Substitutions in a nanobody directed at a Salmonella STM3941 family protein

The target is an STM3941 family protein from Salmonella enterica.

Target sequence: SSDLEGVTLHTTRLPIVYWHEIDYVGERVSDNTPVLAVFVKDVELYCQRITNEKMRNNFLSLLNKHGSNRVMNISLNDLDYDSDELQDIFKMAVARNLEQ

Starting nanobody, numbered sequentially rather than by an antibody scheme: DVQLVESGGGLVQPGGSLRLSCAASGRTSSTDSYGWFRQAPGKAREFVVAIRGNGGTDDAVSLEGRFTISRDNAKNTVYLQINSLRPEDTAVYYCASGFFVGPRGVTDPDLWNYWGQGTLVTVSS

In silico complex, binder last:
Amino acid sequence: SSDLEGVTLHTTRLPIVYWHEIDYVGERVSDNTPVLAVFVKDVELYCQRITNEKMRNNFLSLLNKHGSNRVMNISLNDLDYDSDELQDIFKMAVARNLEQ
Amino acid sequence: DVQLVESGGGLVQPGGSLRLSCAASGRTSSTDSYGWFRQAPGKAREFVVAIRGNGGTDDAVSLEGRFTISRDNAKNTVYLQINSLRPEDTAVYYCASGFFVGPRGVTDPDLWNYWGQGTLVTVSS
């Protein structure tokens, strides 16, 4: 979900990704499941806010394995955005917040 | 799903101009971005130009502004205007669509979700 400060996924226990931390967002479709991938400007800075040491180390290891700054994958289906209209509203809200 | 169909390719003389079309159908949205890529024989697919949902455009600096993208939302069609054609512009040109916010990432073909089959442009020497 998104809010005034950024985006979060409650199912992952990852900290919120603030709008100012986001480098870009891109949609990917895998198995007809749309996902918004969230890429951050500084992966180490973001990961410092993961307080659980084991979680932080595992996450950093995964990101380093792929050479990736993609910290969050938001499945539009998991957010109950089953209709095309609701998915478009969510995407427009993300665009609005990042283009300000 | 989005379906993309390119048209307008062909044989042209150096210095000439050509306009390619990309008709989009299926589940399209005003927030979608569209881009043109090209692939010459024996080379990797190369970013040419993109237009984002907000109307912003991005082009490859190496192409010196000779490639211009535009869109007609009423027709769900995206155009690529190619001017001052050179033999090195010979390639299969692909239309792609995706959702991007910000210009970073548009040059990576792996981040674009839907692709057309391509249209061949040949510039005779």
């Amino acid at each position: 979900s998104s809010d005034l400060e950024g985006v979060t996924l409650h199912t992952t226990r990852l900290p919120i990704v603030y709008w100012h931390e986001i480098d870009y967002v891109g949609e990917r479709v895998s198995d007809n499941t749309p996902v918004l991938a969230v890429f951050v400007k500084d992966v180490e800075l973001y990961c410092q806010r993961i307080t659980n040491e084991k979680m932080r180390n595992n996450f950093l290891s995964l990101l380093n394995k792929h050479g990736s700054n993609r910290v969050m994958n938001i499945s539009l289906n998991d957010l109950d955005y089953d209709s095309d209209e609701l998915q478009d509203i969510f995407k427009m809200a993300v665009a609005r917040n990042l283009e300000q | 799903d989005v379906q993309l169909v390119e048209s307008g390719g062909g044989l042209v003389q150096p210095g000439g101009s050509l306009r390619l079309s990309c008709a989009a159908s299926g589940r399209t949205s005003s927030t979608d971005s569209y881009g043109w890529f090209r692939q010459a024989p024996g080379k990797a697919r190369e970013f040419v130009v993109a237009i984002r949902g907000n109307g912003g455009t991005d082009d490859a600096v190496s192409l010196e502004g000779r490639f211009t993208i535009s869109r007609d939302n009423a027709k769900n069609t995206v155009y690529l205007q190619i001017n001052s054609l050179r033999p090195e512009d010979t390639a299969v040109y692909y239309c792609a669509s995706g959702f991007f916010v910000g210009p970073r990432g548009v040059t990576d073909p792996d981040l674009w979700n839907y692709w057309g089959q391509g249209t061949l442009v040949t510039v005779s020497s």

All structures and binding changes described here are computational predictions, not experimental observations.

The first mutant carries p.Gly105Pro in CDR3 of the starting nanobody, which has no reliably modelled binding mode. Under this change, the interface is predicted to become much stronger. Pro105 makes no consistent target contact, so it may act by stiffening the loop in a shape suited to binding. This mutant becomes the parent, the design on which further changes are made.

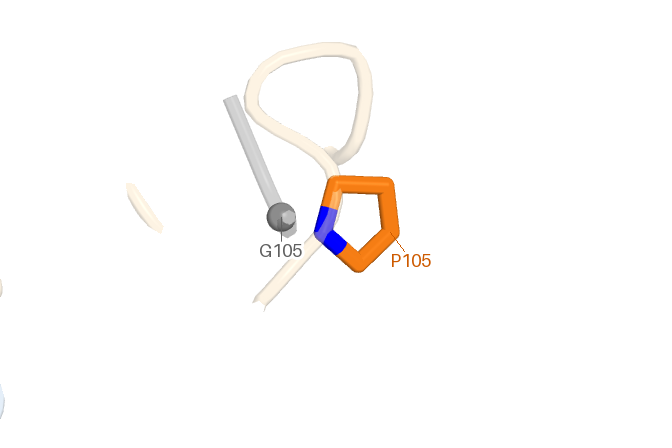
The p.Gly105Pro site, with the old binder overlaid on the new pose (old residue gray, new orange; target residues, elsewhere blue, are too distant to draw). Dashes in these pictures mark polar contacts in a single prediction; the text goes by what most predictions agree on, which may be fewer bonds.

In p.Arg27Leu/p.Ser30Gly/p.Pro103Leu, the replaced Arg27 forms a salt bridge with target Glu27, hydrogen-bonds to target Gln87 and lies against target Pro34, near the like charge of target Lys91. Ser30 grazes target Asp88, and Pro103 rests on target Asp23. The prediction flags a large possible affinity loss. The complex is no longer placed reliably, perhaps partly because leucine cannot reproduce the arginine's polar bonds.

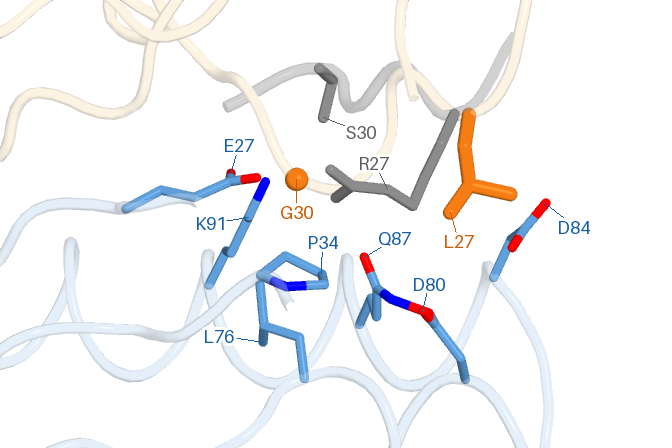
Changes p.Arg27Leu/p.Ser30Gly overlaid on the parent's pose, with target residues including Glu27, Pro34, Gln87 and Lys91.

The change p.Thr31Val alters a CDR1 residue lying against target Lys91 and Met92. As modelled, it is a large loss for binding, and no dependable pose remains. Valine has nearly the shape of threonine, so the hydroxyl may matter, although the contacts do not show why.

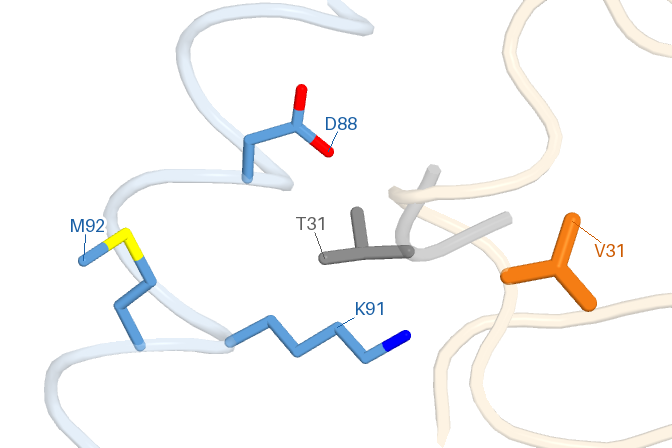
The p.Thr31Val site beside target Asp88, Lys91 and Met92.

In p.Ser30Asp/p.Leu111Ala/p.Asn113Tyr, the original residues respectively graze target Asp88, rest on target Tyr24 and hydrogen-bond to the backbone of target Glu27. Under these changes, the interface is expected to weaken. Asp30 has no steady partner, Ala111 only brushes target Tyr24 and Arg28, and Tyr113 trades the hydrogen bond for packing against that arginine. Binder Arg27 also loses its salt bridge, while Thr31 and Phe100 lose packing with target Lys91 and Tyr24, respectively, suggesting a distributed cost.

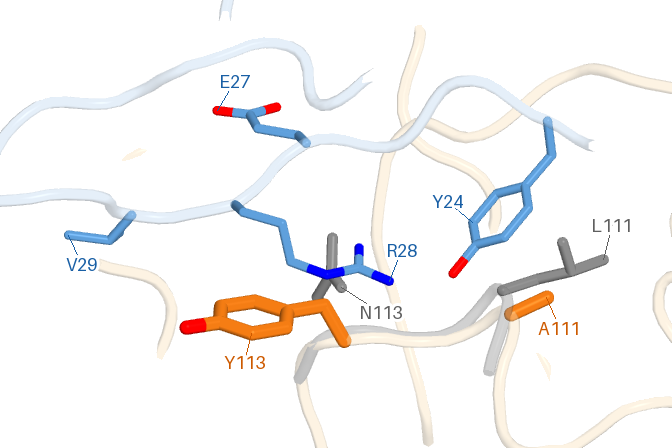
Changes p.Leu111Ala/p.Asn113Tyr with target Tyr24, Glu27, Arg28 and Val29, the parent overlaid on the new pose.

The single change p.Pro103Leu replaces the CDR3 proline resting on target Asp23. The model flags a possible drop in affinity. Leu103 scarcely reaches that aspartate, although binder Arg27 gains contact with target Asp84. A flexible hydrocarbon side chain is probably a poor partner for this acidic spot.

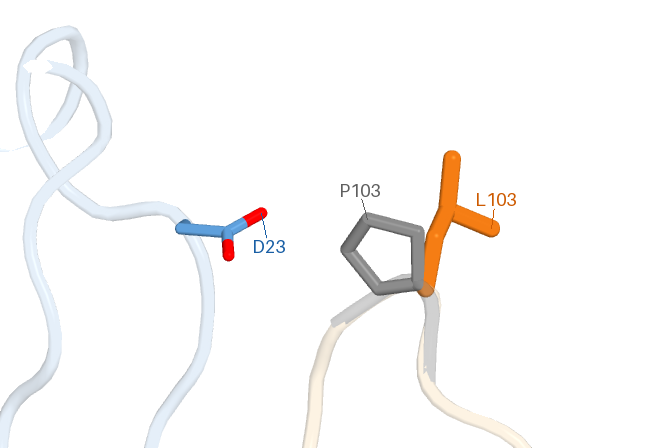
The p.Pro103Leu site beside target Asp23.

With p.Gly102Ile, a branched side chain is added where CDR3 skims target Asp23 and Tyr24. The computed result reads as a major loss for binding. No reliable complex emerges, suggesting that the loop needs either the small size of glycine or its unusual backbone angles.

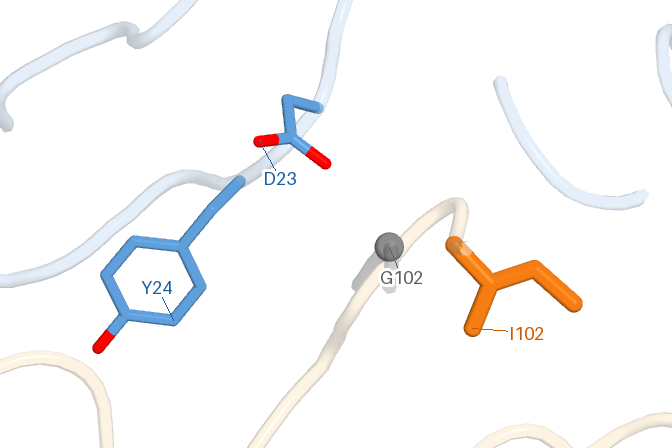
The p.Gly102Ile site beside target Asp23 and Tyr24.

The mutant p.Ser30Leu/p.Phe100Gly/p.Gly102Ala removes a ring packed against target Tyr24 and alters the light contacts of Ser30 with target Asp88 and of Gly102 with target Asp23 and Tyr24. Under these changes, the modelled interface becomes much weaker. The pose is uncertain; lost aromatic packing and an altered loop shape are both plausible causes.

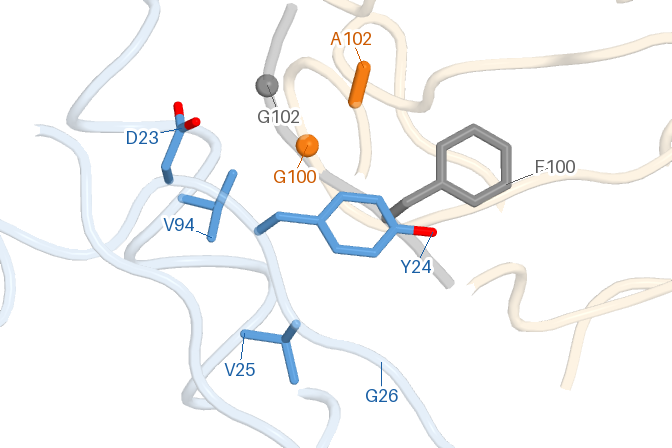
Changes p.Phe100Gly/p.Gly102Ala with target Asp23, Tyr24, Val25, Gly26 and Val94.

The combination p.Asp32Glu/p.Val101Trp/p.Arg104Val involves both CDR1 and CDR3. Asp32 pairs with target Lys91 near the like-charged target Glu27, and Arg104 pairs with target Asp23 while lying against target Tyr24. Val101 makes a backbone hydrogen bond with target Val25 and nestles against the target helix at Ala95, Leu98 and Glu99. A large possible affinity loss is flagged in the prediction. No pose is trustworthy, but tryptophan may crowd the helix, and valine cannot keep the arginine's salt bridge.

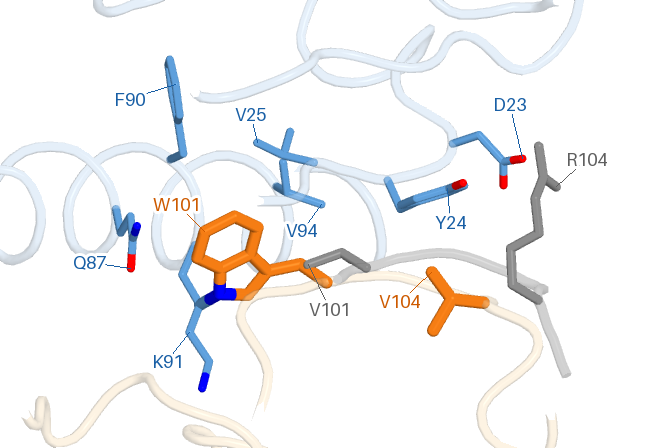
Changes p.Val101Trp/p.Arg104Val with target residues including Asp23, Tyr24, Val25 and Val94.

In p.Ser30Ala/p.Thr31Tyr/p.Leu111Val, the outgoing serine grazes target Asp88, the threonine meets target Lys91 and Met92, and the leucine meets target Tyr24. By the model's account, binding is essentially unchanged, and the parent is retained. Ala30 keeps its light contact, Tyr31 adds packing with target Asp88, and Val111 only brushes target Tyr24. Gains and losses may cancel, and position 31 appears to have room for a ring.

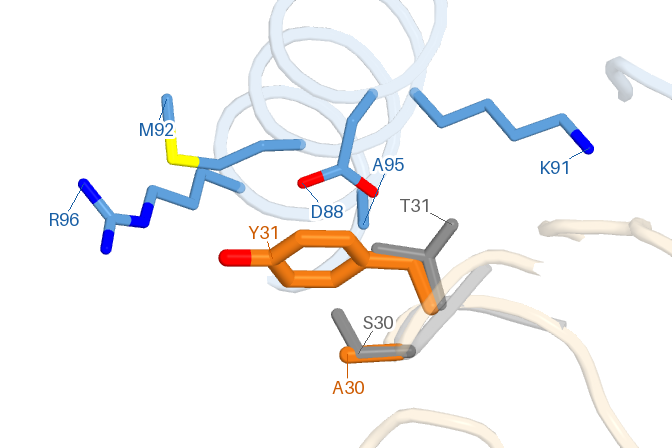
Changes p.Ser30Ala/p.Thr31Tyr with target residues including Asp88, Lys91 and Met92.

The mutant p.Arg27Ala/p.Phe99Arg/p.Phe100Lys replaces the arginine paired with target Glu27, along with two CDR3 rings. Phe99 lies against target Leu36 and Lys91 and bonds backbone to backbone with target Glu27, while Phe100 contacts target Tyr24. Under these changes, the interface is predicted to weaken sharply. No convincing pose remains, possibly because a salt bridge is removed while positive charge is brought to a hydrophobic contact beside a lysine.

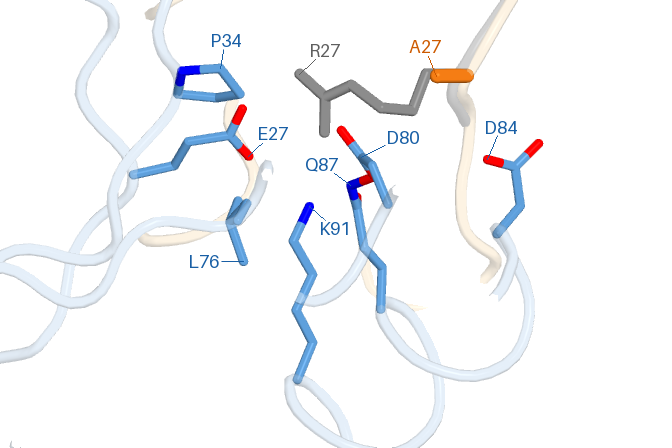
The p.Arg27Ala change overlaid on the parent's pose, with target residues including Glu27, Pro34 and Gln87.

The change p.Ser30Tyr enlarges the CDR1 residue that grazes target Asp88. The calculation flags a possible loss of affinity. Tyr30 and Thr31 now pack against that aspartate, binder Arg27 gains a salt bridge with target Asp84, and Phe99 packs against target Glu27. However, target Lys91 loses its packing with binder Thr31 and its salt bridge with binder Asp32, and Phe100 leaves target Tyr24. The ring seems to shift the interface at a net cost.

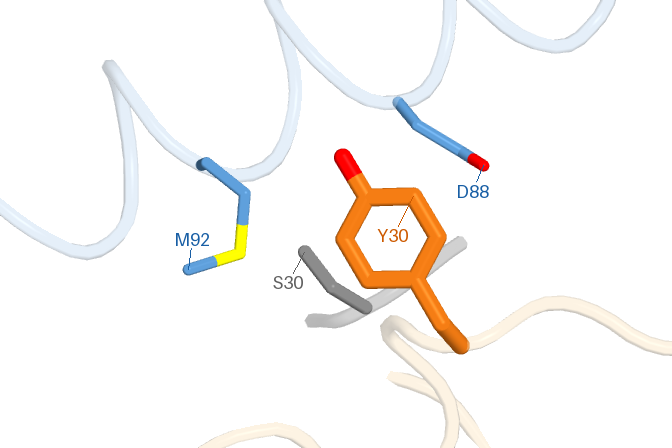
The p.Ser30Tyr site beside target Asp88 and Met92.

In p.Pro103Arg/p.Arg104Pro/p.Asn113Leu, the proline resting on target Asp23 trades places with the arginine that contacts target Asp23 and Tyr24, and the asparagine bonded to the target Glu27 backbone is replaced. As modelled, this is a large gain for binding. Arg103 engages target Asp23 through both a salt bridge and a backbone hydrogen bond, Pro104 rests on target Tyr24, and Leu113 lies along target Glu27 and Arg28. Binder Arg27 moves its salt bridge from target Glu27 to Asp84, escaping the like charge of target Lys91, which also loses its contact with binder Thr31. In CDR2, Asn54 gains a hydrogen bond to target Glu99. Better pairing with the target strand is a likely reason, although no single change can be credited. This mutant becomes the parent.

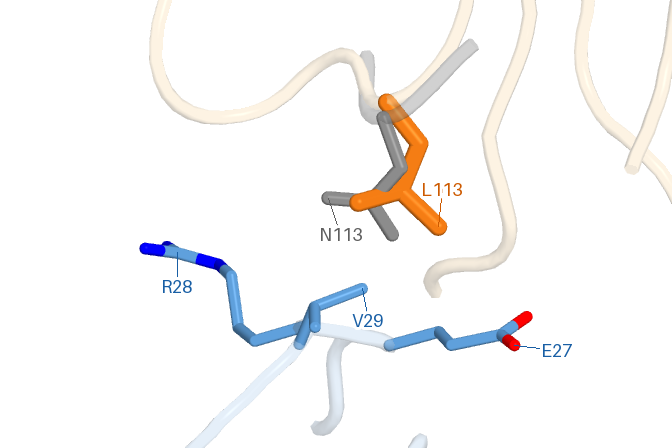
The p.Asn113Leu site beside target Glu27, Arg28 and Val29.

In this parent, p.Gly102Tyr replaces a glycine that still skims target Asp23 and Tyr24. Under this change, the interface is expected to become far weaker. Tyr102 does pack against target Asp23 and Leu98, so the added contact probably fails to repay strain in the loop, consistent with the isoleucine result.

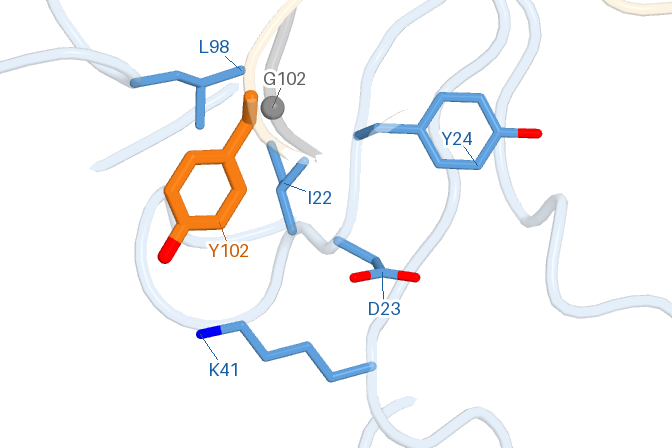
The p.Gly102Tyr site with target Ile22, Asp23, Tyr24, Lys41 and Leu98.

The mutant p.Thr31Ser/p.Val101Phe/p.Leu113Phe alters the threonine on target Met92, the valine on target Ala95, Leu98 and Glu99, and the leucine on target Glu27 and Arg28. The prediction flags a steep possible fall in affinity. Ser31 has no stable contact, Phe101 keeps its backbone bond but loses target Ala95, and Phe113 shifts to target Arg28 and Val29. Binder Asn54 no longer packs against target Glu99. The rings may fit less snugly than the aliphatic side chains they replace.

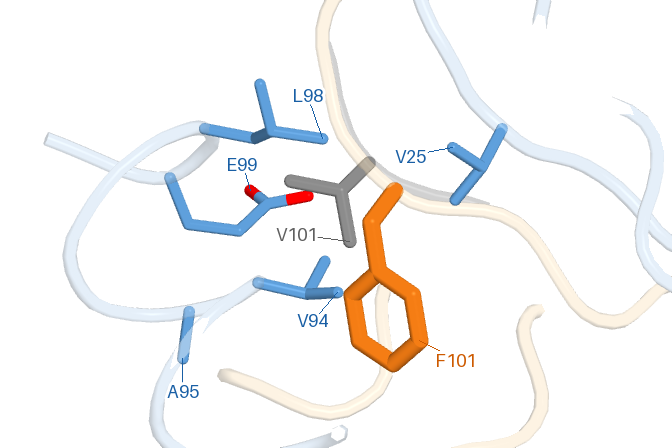
The p.Val101Phe site with target Val25, Val94, Ala95, Leu98 and Glu99.

In p.Arg27Leu/p.Asn54Gly/p.Gly102Thr, the original residues supply the salt bridge to target Asp84, the hydrogen bond to target Glu99 and light contact with target Asp23 and Tyr24. In the model's view, this is a severe loss for binding. The pose becomes unreliable. Both polar losses may contribute, although replacing Gly102 could suffice, judging from the single changes there.

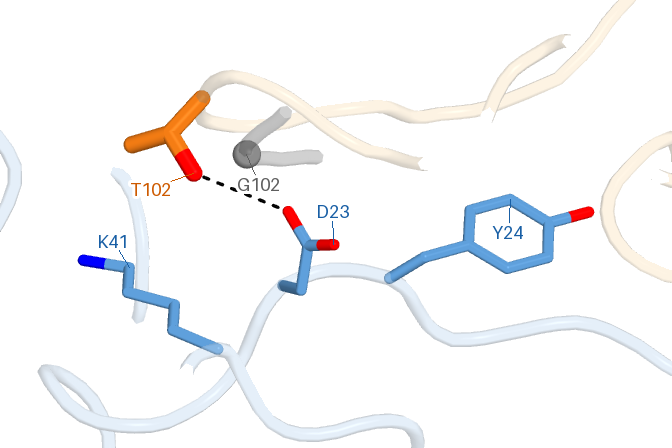
The p.Gly102Thr site with target Asp23, Tyr24 and Lys41.

The changes p.Phe99Gly/p.Phe100Met/p.Leu113Val affect a ring packed against target Glu27, Leu36 and Lys91, another that now only brushes target Val25 and Gly26, and the leucine on target Glu27 and Arg28. Under these changes, the computed interface becomes much weaker. No dependable pose is found, plausibly because glycine removes packing and loosens a backbone segment that pairs with the target, though its effect is not isolated.

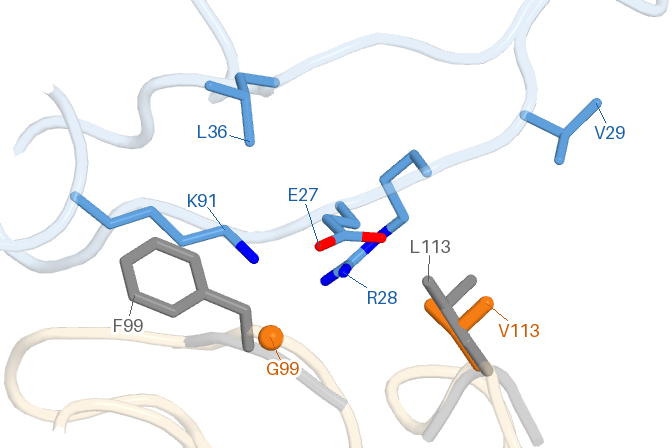
Changes p.Phe99Gly/p.Leu113Val with target Glu27, Arg28, Val29, Leu36 and Lys91.

The best design overall carries p.Pro103Arg/p.Arg104Pro/p.Gly105Pro/p.Asn113Leu. It is predicted to bind far better than the starting nanobody, with moderate confidence in the modelled interface.

Final sequence: DVQLVESGGGLVQPGGSLRLSCAASGRTSSTDSYGWFRQAPGKAREFVVAIRGNGGTDDAVSLEGRFTISRDNAKNTVYLQINSLRPEDTAVYYCASGFFVGRPPVTDPDLWLYWGQGTLVTVSS

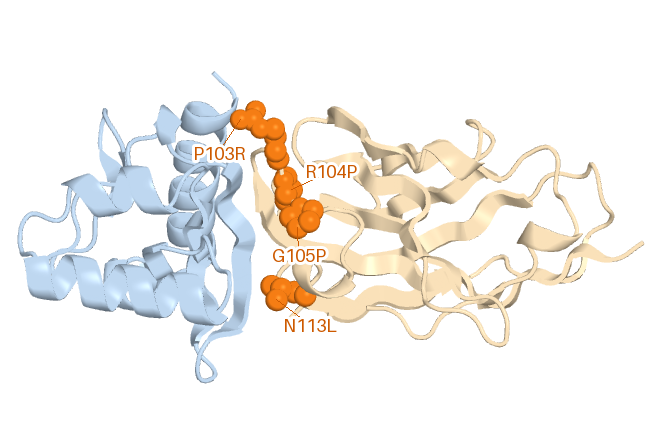
The final complex, with the target pale blue, the binder pale orange and side chains differing from the start as orange spheres.

The predictions favor a binder whose CDR3 backbone pairs with the target strand, with Phe99, Val101 and Arg103 hydrogen-bonded to target Glu27, Val25 and Asp23, respectively. The favored binder has an aromatic ring at 99, a compact hydrophobic side chain at 101, glycine at 102, a positive charge at 103, prolines at 104 and 105 against target Tyr24, and leucine at 113. Around this core, binder Arg27, Ser29 and Asn54 offer polar partners to target Asp84, Asp88 and Glu99, while binder Thr31 rests on target Met92. Single changes argue against enlarging binder Gly102, and against tyrosine at 30, valine at 31 or leucine at 103. Combined changes suggest, less directly, avoiding large rings at 101 and the removal of binder Arg27 or Phe99.